# Side-chain swaps in a minibinder for an archaeal KaiC domain protein

A lone tryptophan marked the binding site on the target, a KaiC domain-containing protein from Archaea. It belonged to a nonpolar patch, bordered by a highly charged helix and loop and by a pair of tyrosines.

Target sequence: MAVERISTGVGGLDERMEGGIPEKWVTLICGRAGTMKSTLAYSVLFNAAKTTGRRGIYVTLEQNRQSLVDHMVKIGMDPRQIEGQGGIIIVDMGRLRKEMDKKEVEGDINWPQSILTTVSNYKMKYGCDIFVLDSLAALYSITEIKNPRSEIFMFFDKLRDLDITTFLVSEMLEPDKLYFGMYGVEDFLADGIIHLEIERDARNVNLYLSVVKMRQTNHDRSYFPLIVEHGGLEIVTD

Starting binder, 71 residues: DEEIVERILELIEEGDGEGVILYAGENAERMSQDIARRVMARADPDKAADHIFFLFTFGALMERRRARRRQ

In silico complex, binder last:
Amino acid sequence: MAVERISTGVGGLDERMEGGIPEKWVTLICGRAGTMKSTLAYSVLFNAAKTTGRRGIYVTLEQNRQSLVDHMVKIGMDPRQIEGQGGIIIVDMGRLRKEMDKKEVEGDINWPQSILTTVSNYKMKYGCDIFVLDSLAALYSITEIKNPRSEIFMFFDKLRDLDITTFLVSEMLEPDKLYFGMYGVEDFLADGIIHLEIERDARNVNLYLSVVKMRQTNHDRSYFPLIVEHGGLEIVTD
Amino acid sequence: DEEIVERILELIEEGDGEGVILYAGENAERMSQDIARRVMARADPDKAADHIFFLFTFGALMERRRARRRQ
Repeated sequence: MAVERISTGVGGLDERMEGGIPEKWVTLICGRAGTMKSTLAYSVLFNAAKTTGRRGIYVTLEQNRQSLVDHMVKIGMDPRQIEGQGGIIIVDMGRLRKEMDKKEVEGDINWPQSILTTVSNYKMKYGCDIFVLDSLAALYSITEIKNPRSEIFMFFDKLRDLDITTFLVSEMLEPDKLYFGMYGVEDFLADGIIHLEIERDARNVNLYLSVVKMRQTNHDRSYFPLIVEHGGLEIVTD
Repeated sequence: DEEIVERILELIEEGDGEGVILYAGENAERMSQDIARRVMARADPDKAADHIFFLFTFGALMERRRARRRQ
């Protein structure tokens, strides 16, 4: 019953899910392009590092390091604010893949396993409380998947063996409201699902957040407007 | 293998990331996950994160290739 939890870093959200996300859970952060999935994932790391000194690793395939950092600085989550407090290590996998492609060895690499091995060794050496993979879709695009259900099952099994609170950024294609993961099996395998949704009306683009699933958690299933305010993200609850 | 570890550490400290990749490639037959661990043990994580990921990845690849050749 007493499960250790990590704050979401989203103002107003933790109290609607028993104080946050259970530690060691594998959680999908899902949405279409432009729904601030990476921002939410990063905000969990940033808040944890800033408030509790936790250490995190963010593996990005979607954005290069500088683009990610520049964006986070503009919304008030400058990684330099947390230097010496646990830190966030950003791994620019796109850059490394490009360099290995120049050496003509990139195609022989098991990228899912390389990520798992590196995170495991990083945890063993430095400690690591939170791991973010941005994104599952990008990882799938560079991985030859022959048997998705079994291979994704095994990948999630290995993620749990890392024993780290894990967030997987997951791209959704329109109009897929049945599945939050690309292959569908991810929805079953994940311990939690946070959905980000854009709604367009005549004058506005509005962003909403919902906790769709979170095991061992009594959570509010409503969609809440999600806003950027000074220093981070917040839901509007009235 | 200590000489390889020392050179990689020096390149990381100089900020020469392309140099790390080139040097590892030049010494591919000696690369291993053990070298990656030894670099990790001594490197500044803030400077080395990408390179540590690369070194484990490339080391594992080269270990796998050597194992196939022995069979």

All structures and outcomes here were computed, and none was confirmed by experiment. In the starting model, binder helix 4 lay across the nonpolar patch, helix 2 faced target E99 and K103, and helix 3 and the following loop met target Y122 and Y126. Each round applied one or two swaps to the reference, meaning the best design so far, and was judged against it.

1. As a result of E18D, predicted affinity was neither gained nor lost. Binder E18, in helix 2, sat near the like charge of target E99. The shorter aspartate formed a salt bridge with target R95 but stayed close to E99, so lingering repulsion may have limited the benefit. The starting design remained the reference.

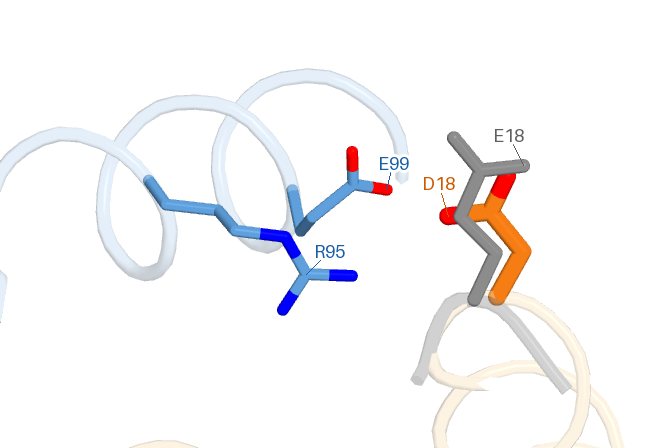
E18D beside target R95 and E99, with the old side chain gray, the new one orange and target residues blue. In every panel, a dashed line is a polar contact in that particular model; the discussion ignores those that don't recur across predictions.

2. With D50I+F56N in place, predicted binding was far weaker than for the reference. In helix 4, binder D50 had formed salt bridges with target R65 and R95 and a hydrogen bond to the target backbone at D92, while binder F56 rested on target N121. The variant could not be placed reliably on the target. Isoleucine cannot make those polar bonds and asparagine offers less packing surface, so either swap could have contributed. Both were dropped.

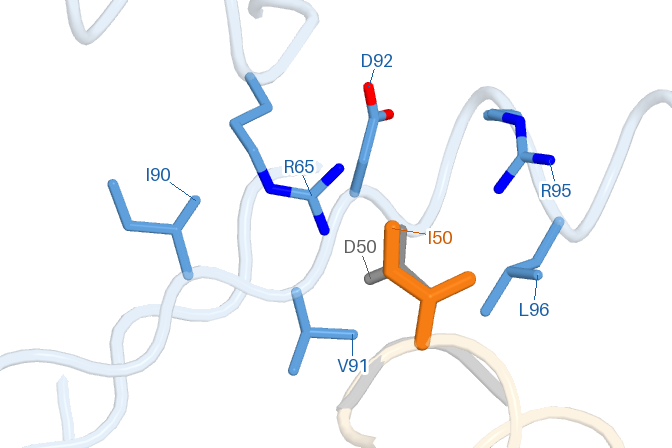
D50I, with the variant overlaid on the earlier pose, near target R65, D92 and R95.

3. In silico, the M40F variant's affinity was on par with the reference. Binder M40, in helix 3, nestled against target N121, Y122, K125 and Y126. Phenylalanine touched the same residues, while a backbone hydrogen bond moved from Y126 to K125. This surface apparently accepted either large nonpolar side chain, and M40 was retained.

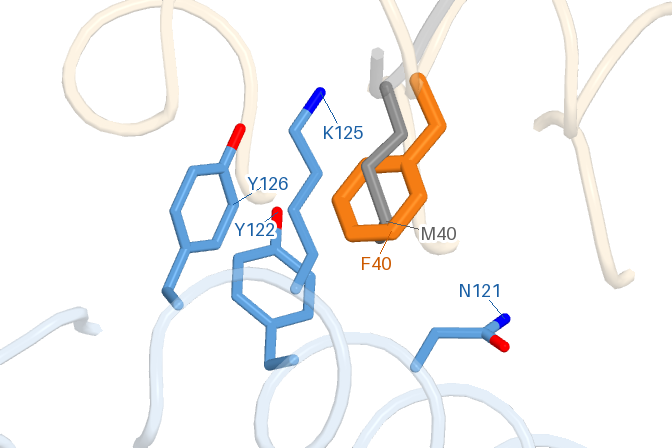
M40F among target N121, Y122, K125 and Y126.

4. Put simply, E18S+G25K was predicted to make the binder stick far more tightly. In helix 2, S18 replaced a like-charge encounter with a hydrogen bond to target E99. Where glycine had made no lasting contact, binder K25 hydrogen-bonded to the target backbone at K103 and E104 and leaned on V105. Binder L22 also reached target K103, although binder D50 lost its salt bridge to target R95. Both relieved repulsion and longer reach plausibly helped, and the pair entered the reference together.

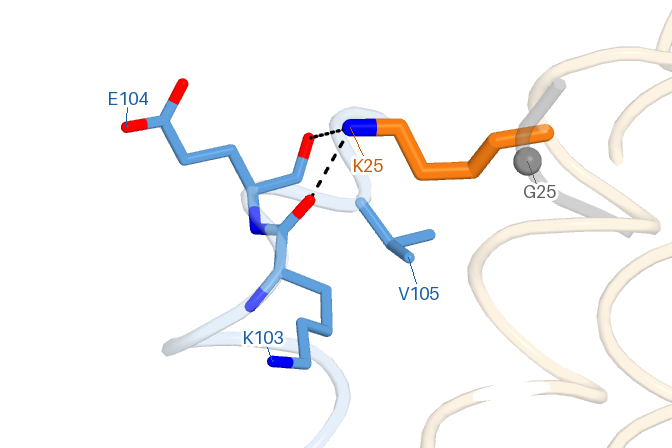
G25K beside target K103, E104 and V105.

5. I'd call M40Y+L61H a heavy loser for predicted binding. Binder Y40 kept methionine's packing partners and added hydrogen bonds to the target backbone at N121 and Y122. In helix 4, binder position 61 traded target G107 for D108 and I109, and binder R65 lost its hydrogen bond to the backbone of target E106. Burying new polar groups may have cost more than it returned, but the contacts did not single out either swap. The reference stood.

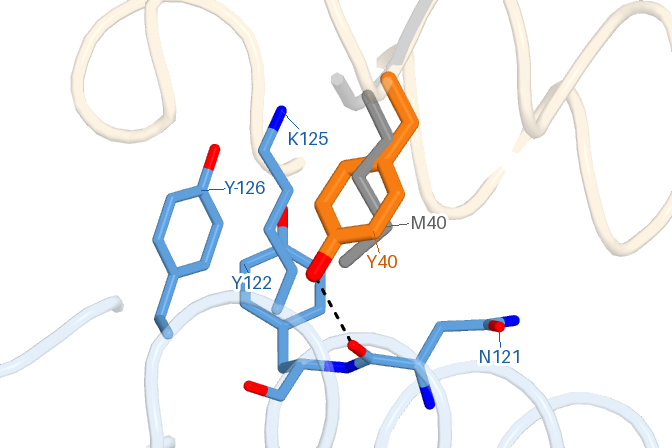
M40Y against target N121, Y122, K125 and Y126.

6. As a result of A49G+D50P, much predicted affinity was lost. Binder D50 had held target R65 and D92, whereas proline only grazed target I89, I90 and Y122. Binder G49 made a backbone hydrogen bond to target Y122, where alanine had been in faint contact. The missing charge probably mattered, and glycine and proline may also have unsettled this stretch of helix 4. Neither was kept.

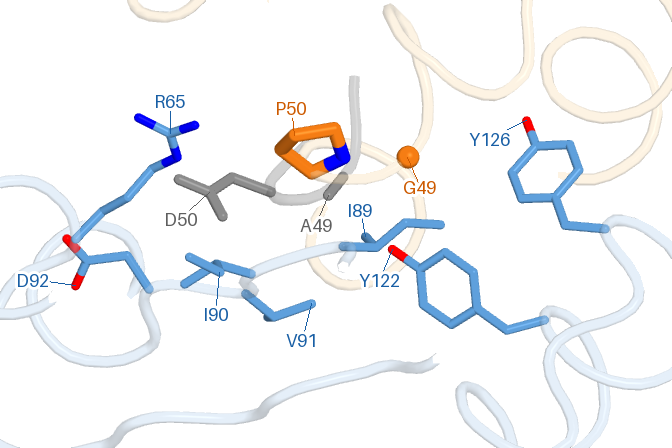
A49G+D50P near target R65, I89, I90, D92 and Y122.

7. With M40T+F56Y in place, modelled binding was much weaker than for the reference. Binder T40 still touched target K125 and Y126 but no longer reached N121 or Y122, while binder Y56 kept its packing and added a hydrogen bond to target N121. Helix 2 also lost contacts with target E99 and K103. Threonine may have been too short for this surface, though the swaps were not separated. Both were set aside.

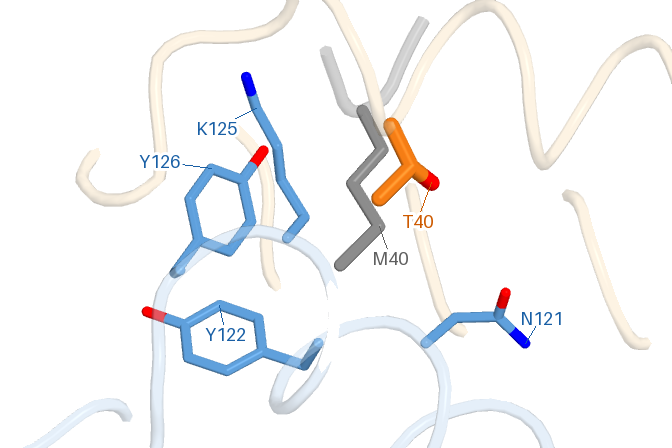
M40T facing target N121, Y122, K125 and Y126.

8. In silico, the G17L+D46E variant's affinity improved over the reference. Binder G17, in helix 2, had lacked a steady partner, but leucine settled against target R95, L96 and E99. Even charged side chains have carbon stems that a leucine can cover. Binder position 46, in helix 4, only brushed the target before and after, and binder D50 regained its salt bridge with target R95. The contacts pointed toward L17 without proving its role, and both swaps were carried forward.

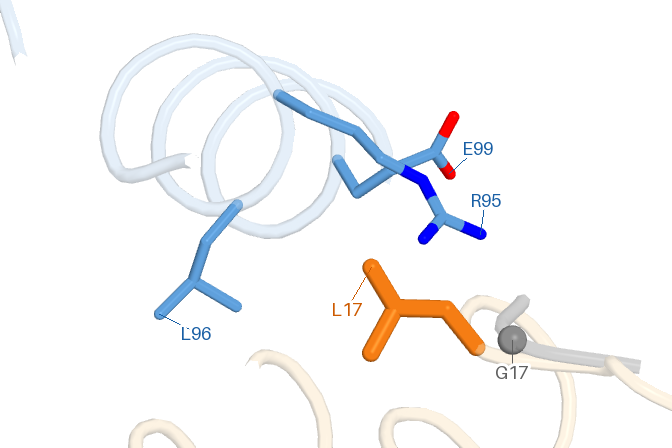
G17L beside target R95, L96 and E99.

9. Put simply, F53L made the binder stick more tightly in the prediction. Binder F53, in helix 4, occupied the central patch of target V91, M93, L96, W111, S114, I115 and T118. Leucine kept all of these except I115, and binder F56 now reached target T118. The smaller side chain may have let the helix seat more comfortably. This variant became the reference.

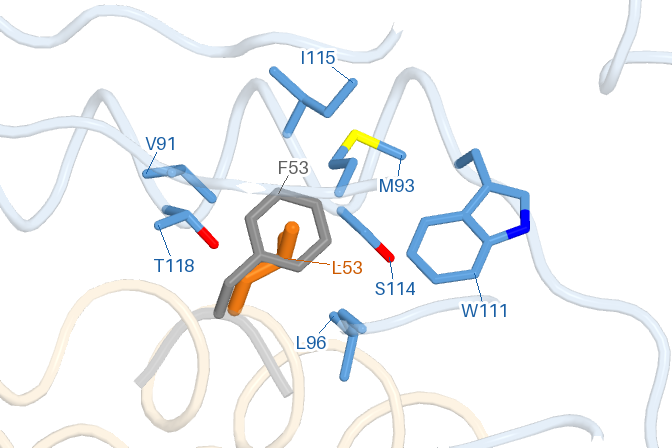
F53L among target V91, M93, L96, W111, S114, I115 and T118.

10. I'd call K25R+F56G a loser by a wide margin for predicted binding. Binder R25 still engaged target K103 and V105 but lacked lysine's hydrogen bond to the target backbone at E104. Binder G56 gave up the ring's packing against target T117, T118 and N121. Stripping that surface and putting a flexible glycine within a helix seemed the likelier cause, although arginine could have shared the blame. The reference was unchanged.

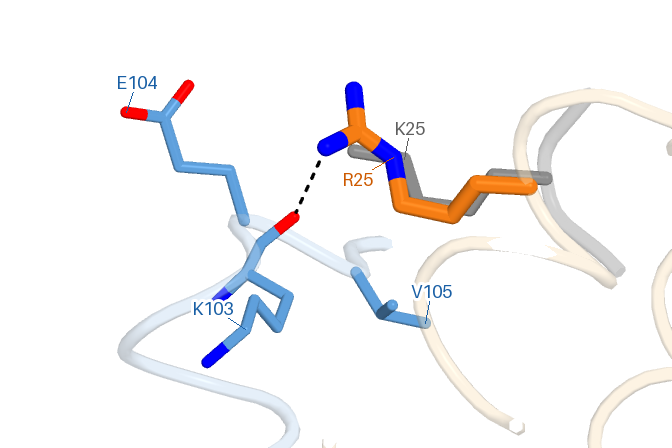
K25R near target K103, E104 and V105.

11. As a result of I21N+R65K, predicted affinity fell sharply. Binder I21, in helix 2, had fitted against target E99, M100 and K103, whereas asparagine merely skimmed E99 and M100. Nearby binder L22 and K25 lost contacts too. In helix 4, binder K65 formed a salt bridge with target E106 in place of arginine's hydrogen bond to its backbone. The pattern suggested that nonpolar I21 had helped hold helix 2 against the target. The pair was discarded.

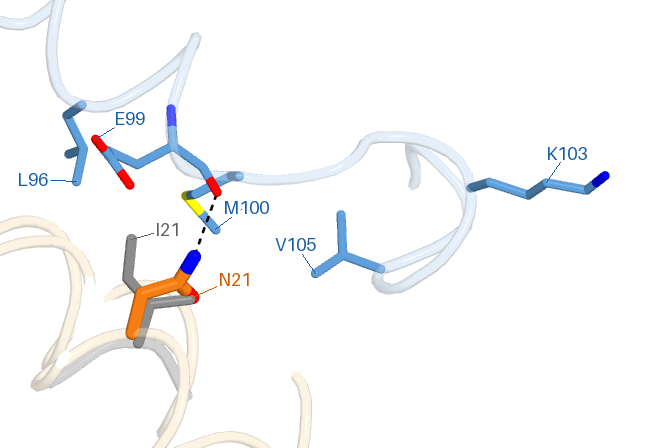
I21N near target E99, M100 and K103.

12. With K25F+P45I in place, computed binding was far weaker than for the reference. Binder F25 lay against target K103 and V105, but its ring could not donate lysine's hydrogen bonds. In the binder loop, I45 touched target I89, Y122 and Y126 yet lost the backbone hydrogen bond to Y122. Binder L17 and I21 also shed some packing. New nonpolar contact apparently failed to repay these losses, and neither swap was retained.

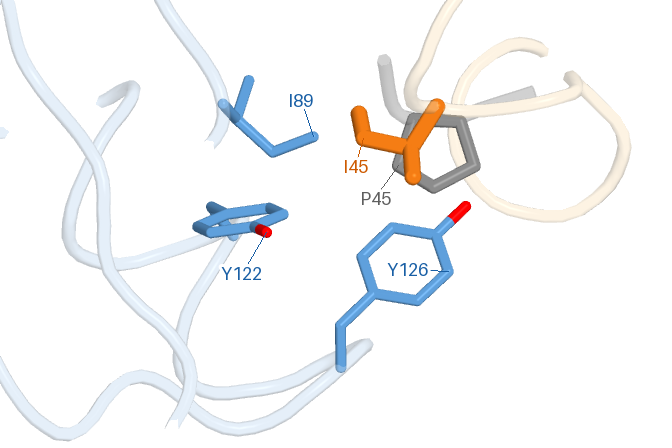
P45I beside target I89, Y122 and Y126.

13. In silico, the R65K variant's affinity was level with the reference. Binder R65 had hydrogen-bonded to the backbone of target E106, which lysine scarcely reached, so that bond seemed dispensable. Testing this swap alone also implicated I21N as the main source of the decline in round 11. The binder kept R65.

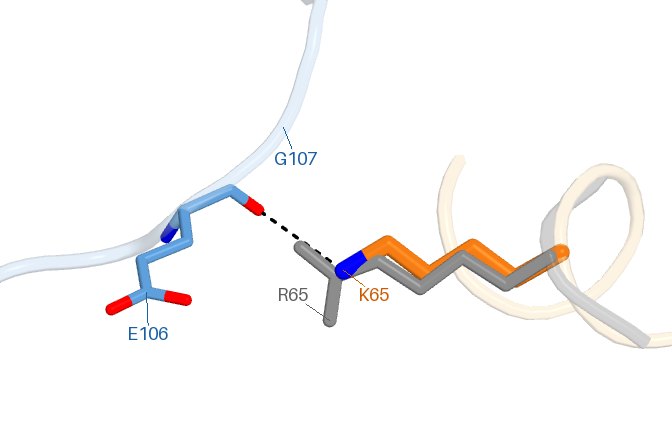
Binder swap R65K near target E106 and G107.

14. Put simply, R37N left the binder predicted to stick about as before. Binder R37, in helix 3, made only glancing contact with target N121, while asparagine hydrogen-bonded to target K125. Meanwhile, binder M40 and A43 lost their backbone hydrogen bonds to target Y126. Gains and losses may have cancelled, and the swap was not adopted.

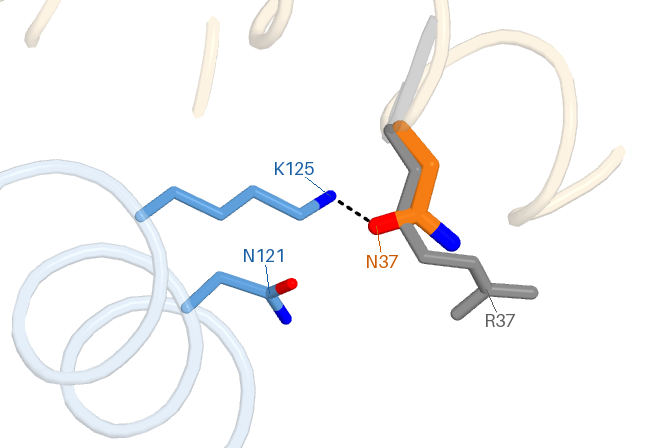
R37N beside target N121 and K125.

15. I'd call L53Y+R65H a major loser for modelled binding. Binder Y53 kept target V91 and L96 and hydrogen-bonded to the target backbone at D92, but lost leucine's contacts with target M93, W111, S114 and T118. Binder H65 found no stable partner. Because position 65 had tolerated losing its hydrogen bond, the likelier problem was a bulky, polar-tipped ring in the nonpolar center. The reference held.

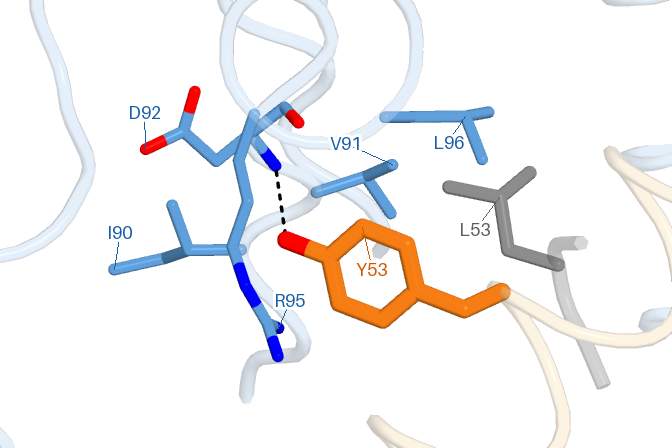
L53Y, with the old binder overlaid on the new pose, near target V91, D92 and L96.

16. As a result of F54Y+F56Y, predicted affinity was essentially unchanged. In helix 4, binder Y54 covered target L96 and M100 as phenylalanine had. Binder Y56 kept target T117 and N121, lost T118 and added a hydrogen bond to N121. Both positions seemed to have room for a hydroxyl, which cast more suspicion on M40T in round 7. The phenylalanines stayed.

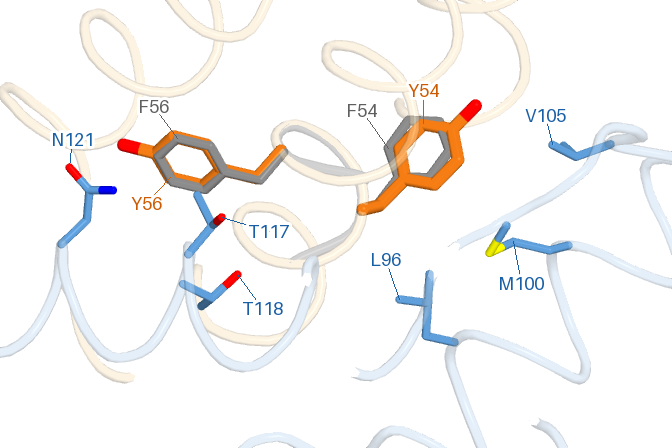
F54Y+F56Y against target L96, M100, T117, T118 and N121.

17. With A43F+L53Y in place, predicted binding was far weaker than for the reference. In the binder loop, F43 rested on target Y122 and Y126, replacing alanine's backbone hydrogen bond to Y126. Binder Y53 again left target W111 and its neighbors for D92. The whole binder shifted, and its K25 and M40 lost contacts. The repeated pattern implicated Y53, although it was never tested alone. Neither swap was kept.

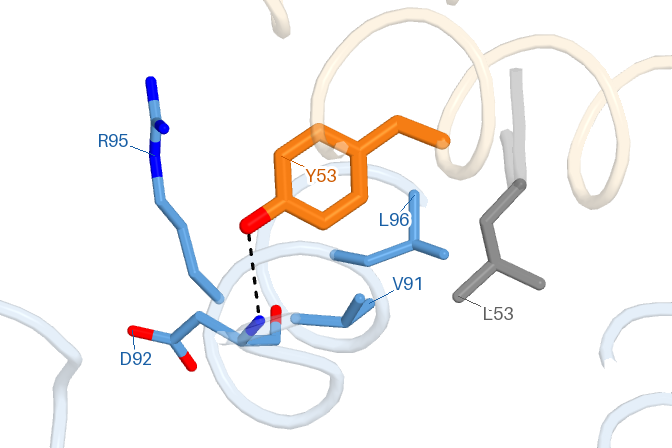
L53Y near target V91, D92, R95 and L96, with the old binder superimposed on the new pose.

The best design overall was the reference from round 9, which carried G17L+E18S+G25K+D46E+F53L. Its interface was modelled with confidence, and its predicted binding was far stronger than that of the start.

Final binder: DEEIVERILELIEEGDLSGVILYAKENAERMSQDIARRVMARADPEKAADHILFLFTFGALMERRRARRRQ

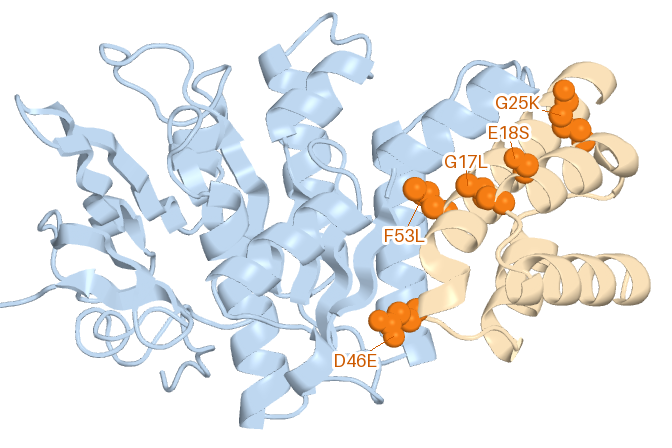
The final complex, with the target pale blue, the binder pale orange and side chains that differ from the start shown as orange spheres.

At the center of the site, the predictions favored a moderately sized nonpolar side chain. Leucine at binder position 53 suited the patch around target W111 better than phenylalanine, and both variants with tyrosine there fared badly. Binder T57 also touched W111 and hydrogen-bonded to target S114, but was never varied. Around this center, the favored designs had aromatic rings at binder positions 54 and 56 and an aspartate at 50, facing target R65 and R95.

Along binder helix 2, the predictions favored aliphatic side chains at 17 and 21, a small neutral hydrogen-bonding residue at 18 beside target E99, and a lysine at 25 reaching the target backbone. By the target tyrosines, they favored a large nonpolar residue at binder position 40, with binder A43 and P45 keeping their backbone hydrogen bonds. Binder positions 37 and 65 each tolerated a swap.

The changes to avoid were inferred from paired swaps and so were less certain. They included removing the charge at binder position 50, removing the ring at 56, and placing short polar residues at 21 or 40. An added hydrogen bond or salt bridge did not by itself ensure better predicted binding, and the favored designs made such bonds while keeping the nonpolar center covered.